The surface that this nanobody came to cover on SdhE, an FAD assembly factor from Celeribacter, was mostly helical, with a few loop residues alongside.

Target sequence: MTETHEHRLKRIKIRAWRRGIKEMDLLIGGYADAHLAAMTVEELDAFEHMMDENDQDLLSWVTHQEPTPAHFKVMLDKVVAFADPKLWLK

Starting nanobody: EVQLVESGGGVVQPGGSLRLSCAASGFLSHLIYLSWVRQAPGKGPEWVSIILPLNDKRFYADSVKGRFTISRDNSKNTLYLQMNSLRPEDTALYYCATGLMLESFRRSSSQGTLVTVSS

Computed backbone of the complex, before any changes:
């Protein structure tokens, strides 16, 4: 019962936009909309692991209230570097 | 709840300059993005500029690029908009917004700061 790549991307996109904090919807969902289809399997794994963390922890890391755990830093730095407010202004 | 107080508006001649300030409550450092929005008489709200503290990127509406500069002073918990080369079409009520207010163009609990550009 193996998930197809197409089903994996759809599931990840839904999770990216269904966060517990609106700011995290915008940050993570926006990154997924722009990059998800081009991610390698390794990048998808990293992105999913990052999304398994709760939104308060993610928020504390991206706002520098707490140090980002080393194993999330590469992926989270990419998400932060991409942040694009055009996805938020409609 | 976010509390934002704008100041620095006034009457200025075309070509003039003003610097707007937005003093925030104690959670400016916890925000993903901060913005200036304006509303001209009889028109809907228009975003003007956005700063993303997370990556230091700054964005401007095409109508103000090259003339306006957004900035932030974390030690004063304050957002700024430096407006140069002002034009009559810049006349508007200016207000600052956070992420929760930007996507809906909601204002803070304050009334904003009025900028009037006229001869």

The site drew on three stretches of the target: Lys22 to Leu27, Leu59 to Gln65, and Val80 to Leu89. Numbering runs sequentially along each chain and follows no antibody scheme. Every structure and outcome below was computed, and none was confirmed by experiment.

Each mutant was made from, and compared with, the parent sequence, meaning the best design up to that point. The starting nanobody could not be placed reliably on the target, so its contacts were unknown.

## Mutant 1: H30D+Y33L

Binder His30 and Tyr33, in the first binding loop (CDR1), became an acidic aspartate and a non-aromatic leucine. Under these replacements, the predicted interface became weaker. The mutant's placement was also uncertain, and neither replacement could be blamed separately.

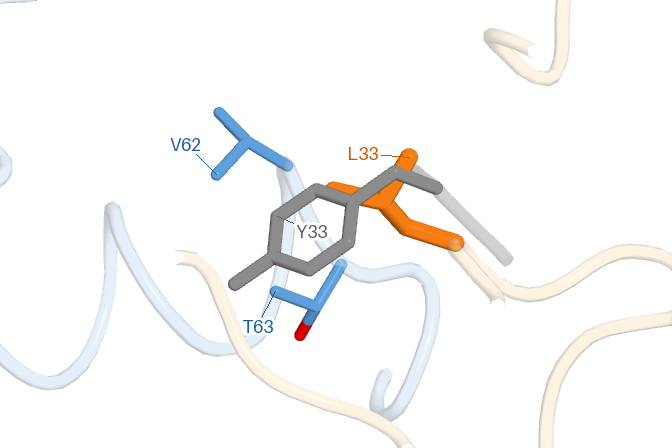
Y33L near target Val62 and Thr63, with the parent laid onto the mutant's pose (old side chain gray, new one orange, target residues blue). Here and below, any dashes link polar atoms that lie close in one sampled model; a bond that most other predictions lack is treated as absent in the text.

## Mutant 2: L54D

Binder Leu54, in the second binding loop (CDR2), became aspartate. Computed engagement of the target was reduced. No dependable pose emerged, although a charge may have been unwelcome in place of a hydrophobic side chain.

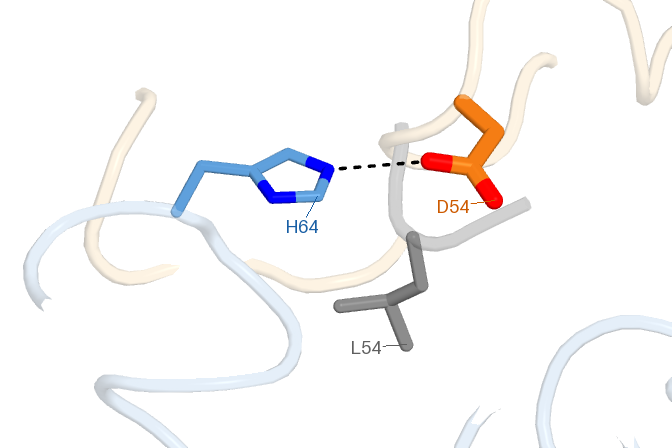
L54D near target His64, with the parent laid onto the mutant's pose.

## Mutant 3: N55I

The neighboring binder residue, Asn55, exchanged its amide for the hydrocarbon of isoleucine. The mutant was predicted to hold the target more loosely than the parent sequence. Its contacts were unresolved, but losing a side chain capable of hydrogen bonding was a plausible cost.

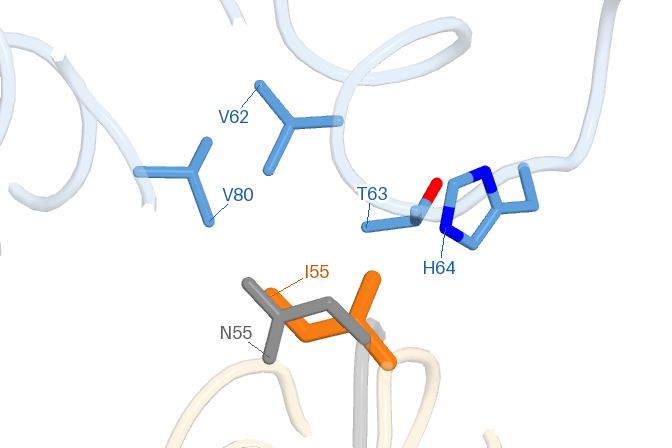
N55I near target Val62, Thr63, His64 and Val80, with the parent laid onto the mutant's pose.

## Mutant 4: F59V

Binder Phe59, on the strand leaving CDR2, was reduced to valine. This mutant was expected to bind worse. Valine may have offered too little surface, though there was no trustworthy structure to check that against.

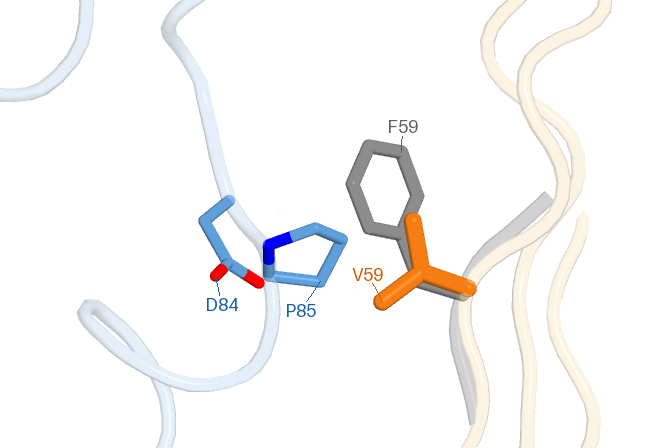
F59V near target Asp84 and Pro85, with the parent laid onto the mutant's pose.

## Mutant 5: H30L+L54Y

Binder His30 became a nonpolar leucine, and Leu54 a bulky tyrosine. Next to the parent sequence, the mutant bound worse in the model. It found no settled position, so contacts could not explain the result.

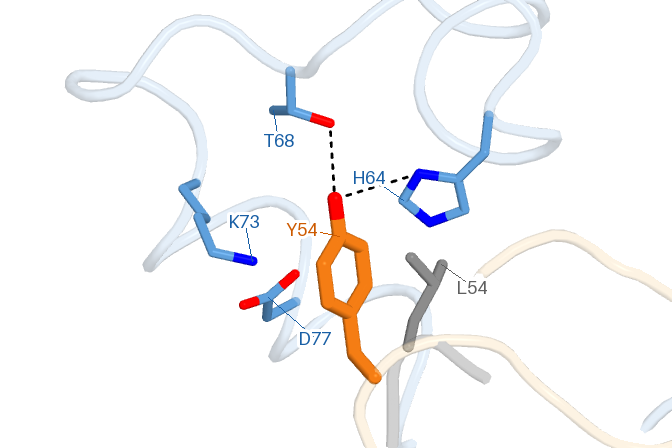
L54Y near target His64, Thr68, Lys73 and Asp77, with the parent laid onto the mutant's pose.

## Mutant 6: L52I+E103W

Binder Leu52 in CDR2 became its isomer isoleucine, while Glu103 in the third binding loop (CDR3) became tryptophan. By the model's reckoning, this was a weaker binder. Its pose remained doubtful, leaving the cause open, and the starting nanobody was still the parent sequence.

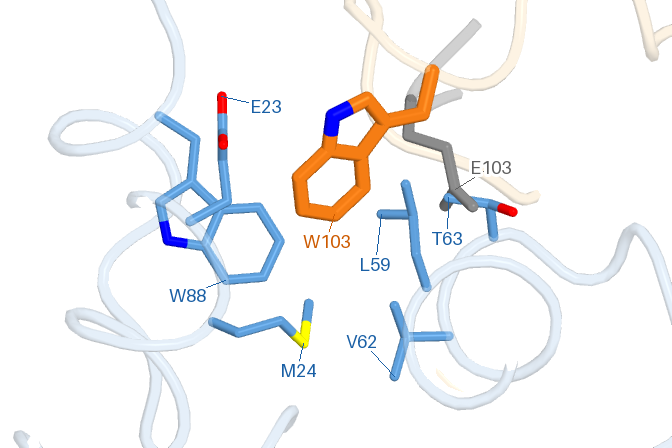
E103W near target Glu23, Met24, Leu59 and Trp88, with the parent laid onto the mutant's pose.

## Mutant 7: L54V

Binder Leu54, whose partners were unknown, was shortened to valine. The predicted interface became stronger, and L54V was carried forward.

The nanobody now had a well-defined pose, with Val54 resting against target Val62 and Val80. Leucine is hydrophobic too, so the difference probably lay in shape: valine branches at the beta carbon, next to the backbone, and may have fitted this nonpolar patch more neatly.

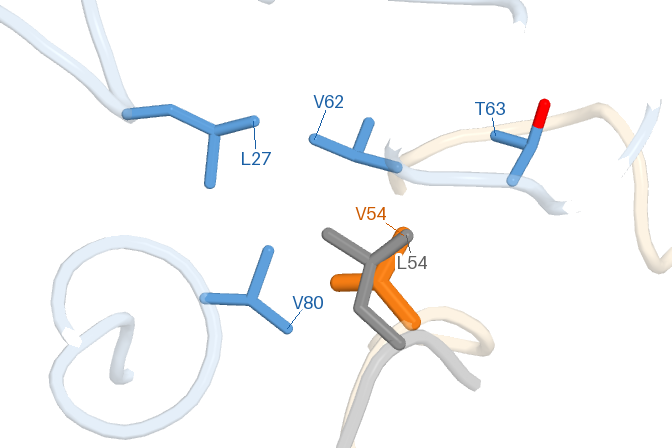
L54V with target Leu27, Val62, Thr63 and Val80.

## Mutant 8: L100P

Binder Leu100 in CDR3, which lay against target Trp88, became proline. Modelled engagement fell, and the parent sequence kept its leucine.

Pro100 touched target Leu26 as well as Trp88, while binder Tyr33 lost contact with Leu26. Proline restricts the backbone and may have suited this arrangement of the loops poorly, but the contacts alone did not settle the cause.

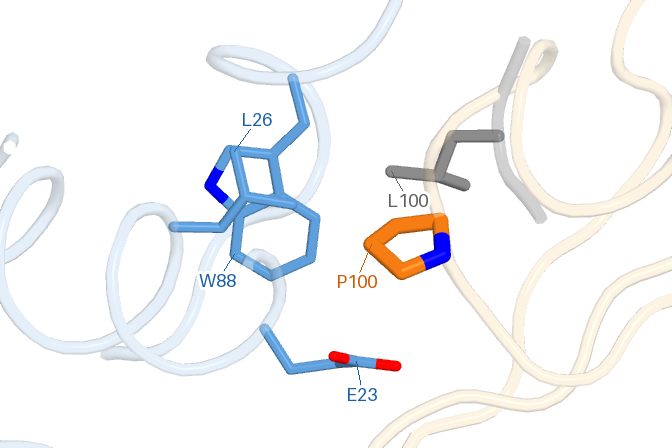
L100P with target Glu23, Leu26 and Trp88.

## Mutant 9: P53T

Binder Pro53 in CDR2, which made no consistent contact with the target, became threonine. The mutant was predicted to hold on more tightly and became the parent sequence.

Thr53 had no regular partner either, and binder Tyr33 lost its contact with target Leu26, so the contacts did not explain the gain. Removing proline may have let the loop seat its other residues more comfortably.

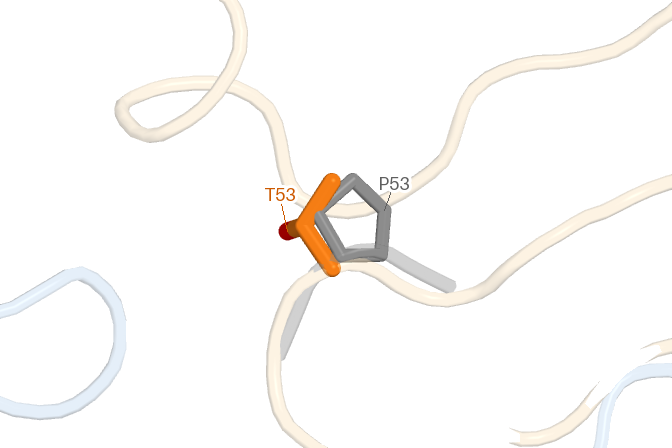
P53T, with no target residue near enough to be drawn.

## Mutant 10: Y33N

Binder Tyr33, which leaned on target Glu23 and Trp88, became asparagine. This mutant was expected to bind far worse and was dropped. It could no longer be positioned with confidence, which suggested that a small polar side chain could not replace an aromatic ring against the tryptophan.

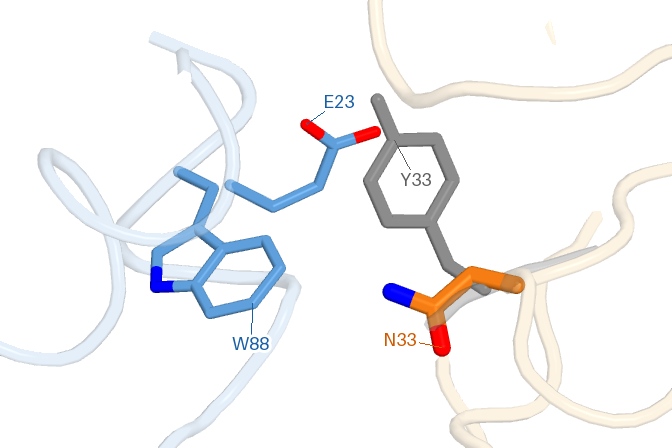
Y33N near target Glu23 and Trp88, with the mutant laid onto the parent's pose.

## Mutant 11: F59I

Binder Phe59, which covered target Pro85, Lys86 and Leu89, became isoleucine. Next to the parent sequence, the mutant bound about equally well in the model, and Phe59 stayed.

Ile59 reached the same residues. The position apparently needed hydrophobic bulk more than aromaticity. The smaller valine had fared worse, though in a different background.

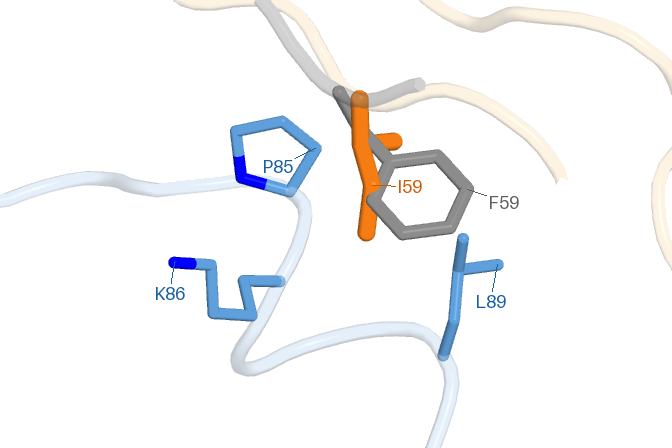
F59I with target Pro85, Lys86 and Leu89.

## Mutant 12: V54I+R58L

Binder Val54, in contact with target Val62 and Val80, became isoleucine, and binder Arg58, which only grazed target Pro85, became leucine. By the model's reckoning, this was a stronger binder, and both replacements were kept.

Ile54 retained valine's partners and also reached target Leu27, as might suit a longer side chain with the same beta branch. Leu58 formed a hydrogen bond to target Lys86 through its backbone. Either replacement, or both, could have supplied the gain.

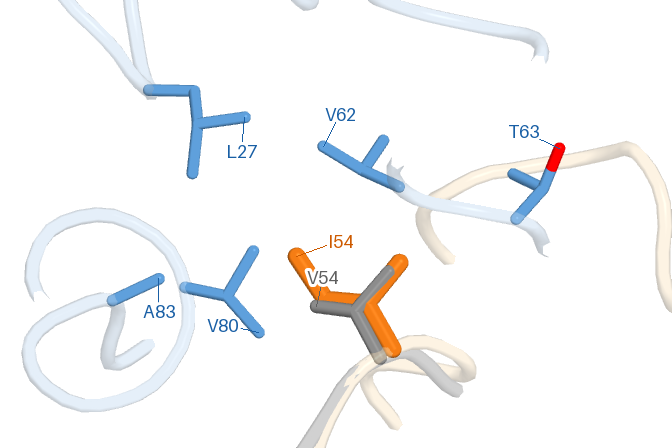
V54I with target Leu27, Val62, Thr63, Val80 and Ala83.

## Mutant 13: N55K

Binder Asn55, hydrogen-bonded to the backbone of target Val80 and Ala83, became lysine. Under this replacement, the predicted interface became much weaker, so asparagine remained.

Lys55 lay against target Val80 and Ala81 and bonded to the backbone of Ala81 and Ala83. However, binder Lys57 lost its own bonds to that same backbone, and binder Leu52 lost contact with target Asp84. The long lysine seemingly displaced a neighbor that the short amide had accommodated. New contacts therefore had to be weighed against losses elsewhere.

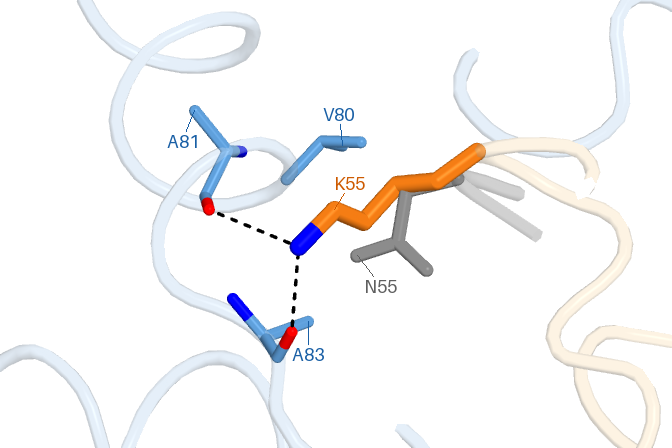
N55K with target Val80, Ala81 and Ala83.

## Mutant 14: Y33F

Binder Tyr33, still against target Glu23 and Trp88, lost its hydroxyl to become phenylalanine. Computed engagement improved, and Y33F entered the parent sequence.

Phe33 kept the contact with Trp88 but not with Glu23. Taken with the asparagine result, this suggested that the ring was the useful part. The hydroxyl may have been costly to remove from water without a good hydrogen bond in return.

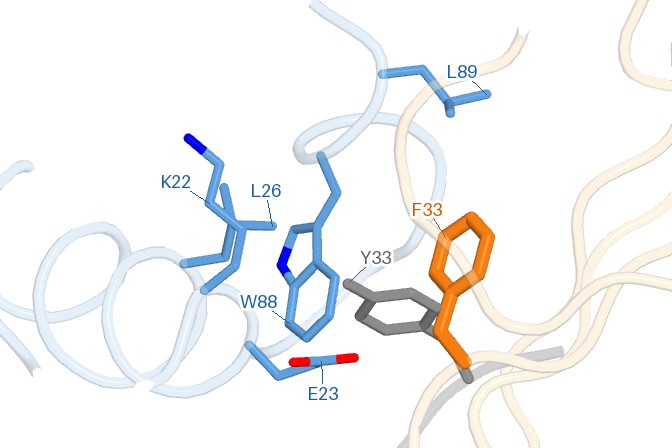
Y33F with target Lys22, Glu23, Leu26, Trp88 and Leu89.

## Mutant 15: I32V+I50T

Binder Ile32 in CDR1, touching target Glu23, Leu59 and Trp88, became valine. Binder Ile50 at the base of CDR2, touching target Pro85 and Leu89, became threonine. The mutant was predicted to hold on far more loosely and was discarded.

Val32 now met target Glu23 and Leu27, and Thr50 kept only Pro85. The nanobody shifted, bringing its Trp47 to target Lys86 and its Ile54 to target Thr63 and His64. Binder Asn55 and Lys57 lost their bonds to target Ala83, and binder Leu52 left target Asp84. Reduced hydrophobic bulk probably unseated the interface, though the replacements were not tested separately.

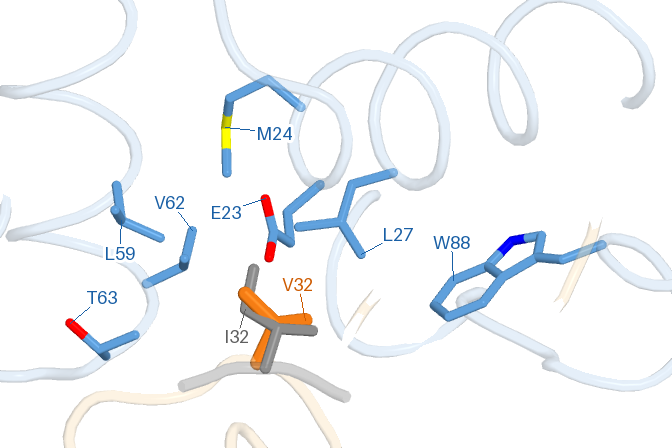
I32V with target Glu23, Leu27, Leu59 and Trp88 among the surrounding residues.

## Mutant 16: L100P

Binder Leu100, which by now touched target Lys22, Glu23, Leu26 and Trp88, again became proline. This mutant was expected to bind better, and the replacement was kept.

Pro100 stayed against Lys22, Glu23 and Leu26 but left Trp88. Since mutant 8, the parent sequence had acquired P53T, V54I, R58L and Y33F. These may have positioned CDR3 where a rigid proline fitted, although the reversal could not be traced to any one of them.

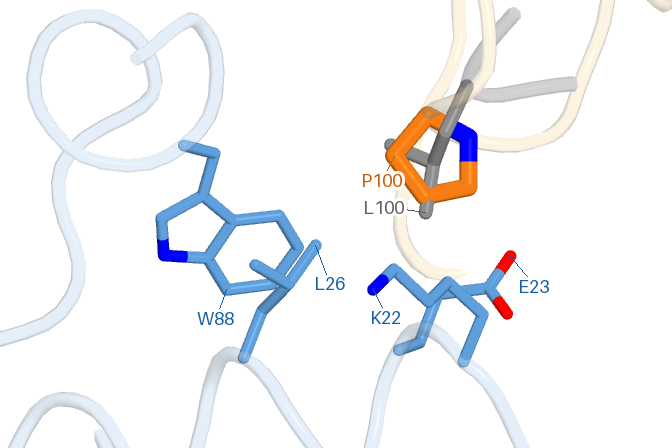
L100P with target Lys22, Glu23, Leu26 and Trp88.

## What the target wanted from a binder

The best design overall was mutant 16, which carried Y33F+P53T+L54I+R58L+L100P. It had a confidently modelled interface and was predicted to bind far better than the start.

Final nanobody: EVQLVESGGGVVQPGGSLRLSCAASGFLSHLIFLSWVRQAPGKGPEWVSIILTINDKLFYADSVKGRFTISRDNSKNTLYLQMNSLRPEDTALYYCATGPMLESFRRSSSQGTLVTVSS

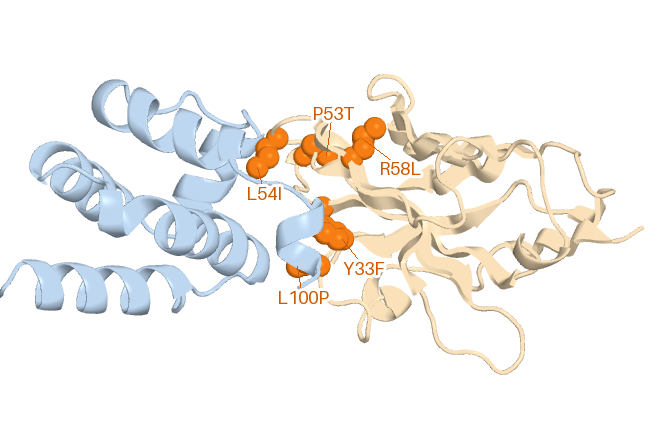
The whole final complex, with the target pale blue, the binder pale orange and side chains that differ from the start as orange spheres.

The predictions favored a largely hydrophobic binding face. Binder Ile32, Phe33 and Leu52 gathered around target Trp88, with a plain aromatic ring preferred at position 33. Binder Ile50 and Phe59 covered target Pro85 and Leu89, and isoleucine served about as well at 59. Binder position 54 did best with a beta-branched hydrophobic residue facing target Leu27, Val62 and Val80.

Polar contacts completed the modelled interface. Binder Asn55 and Lys57 bonded to the target backbone at Val80, Ala81 and Ala83, and binder His30 bonded to target Gln65. Loop shape appeared to matter too: threonine was favored over proline at binder position 53, while proline at 100 helped only in the later background.

Within the binder, the predictions argued against aspartate at 54, isoleucine or lysine at 55, asparagine at 33, valine at 59, and trimming the isoleucines at 32 and 50 together.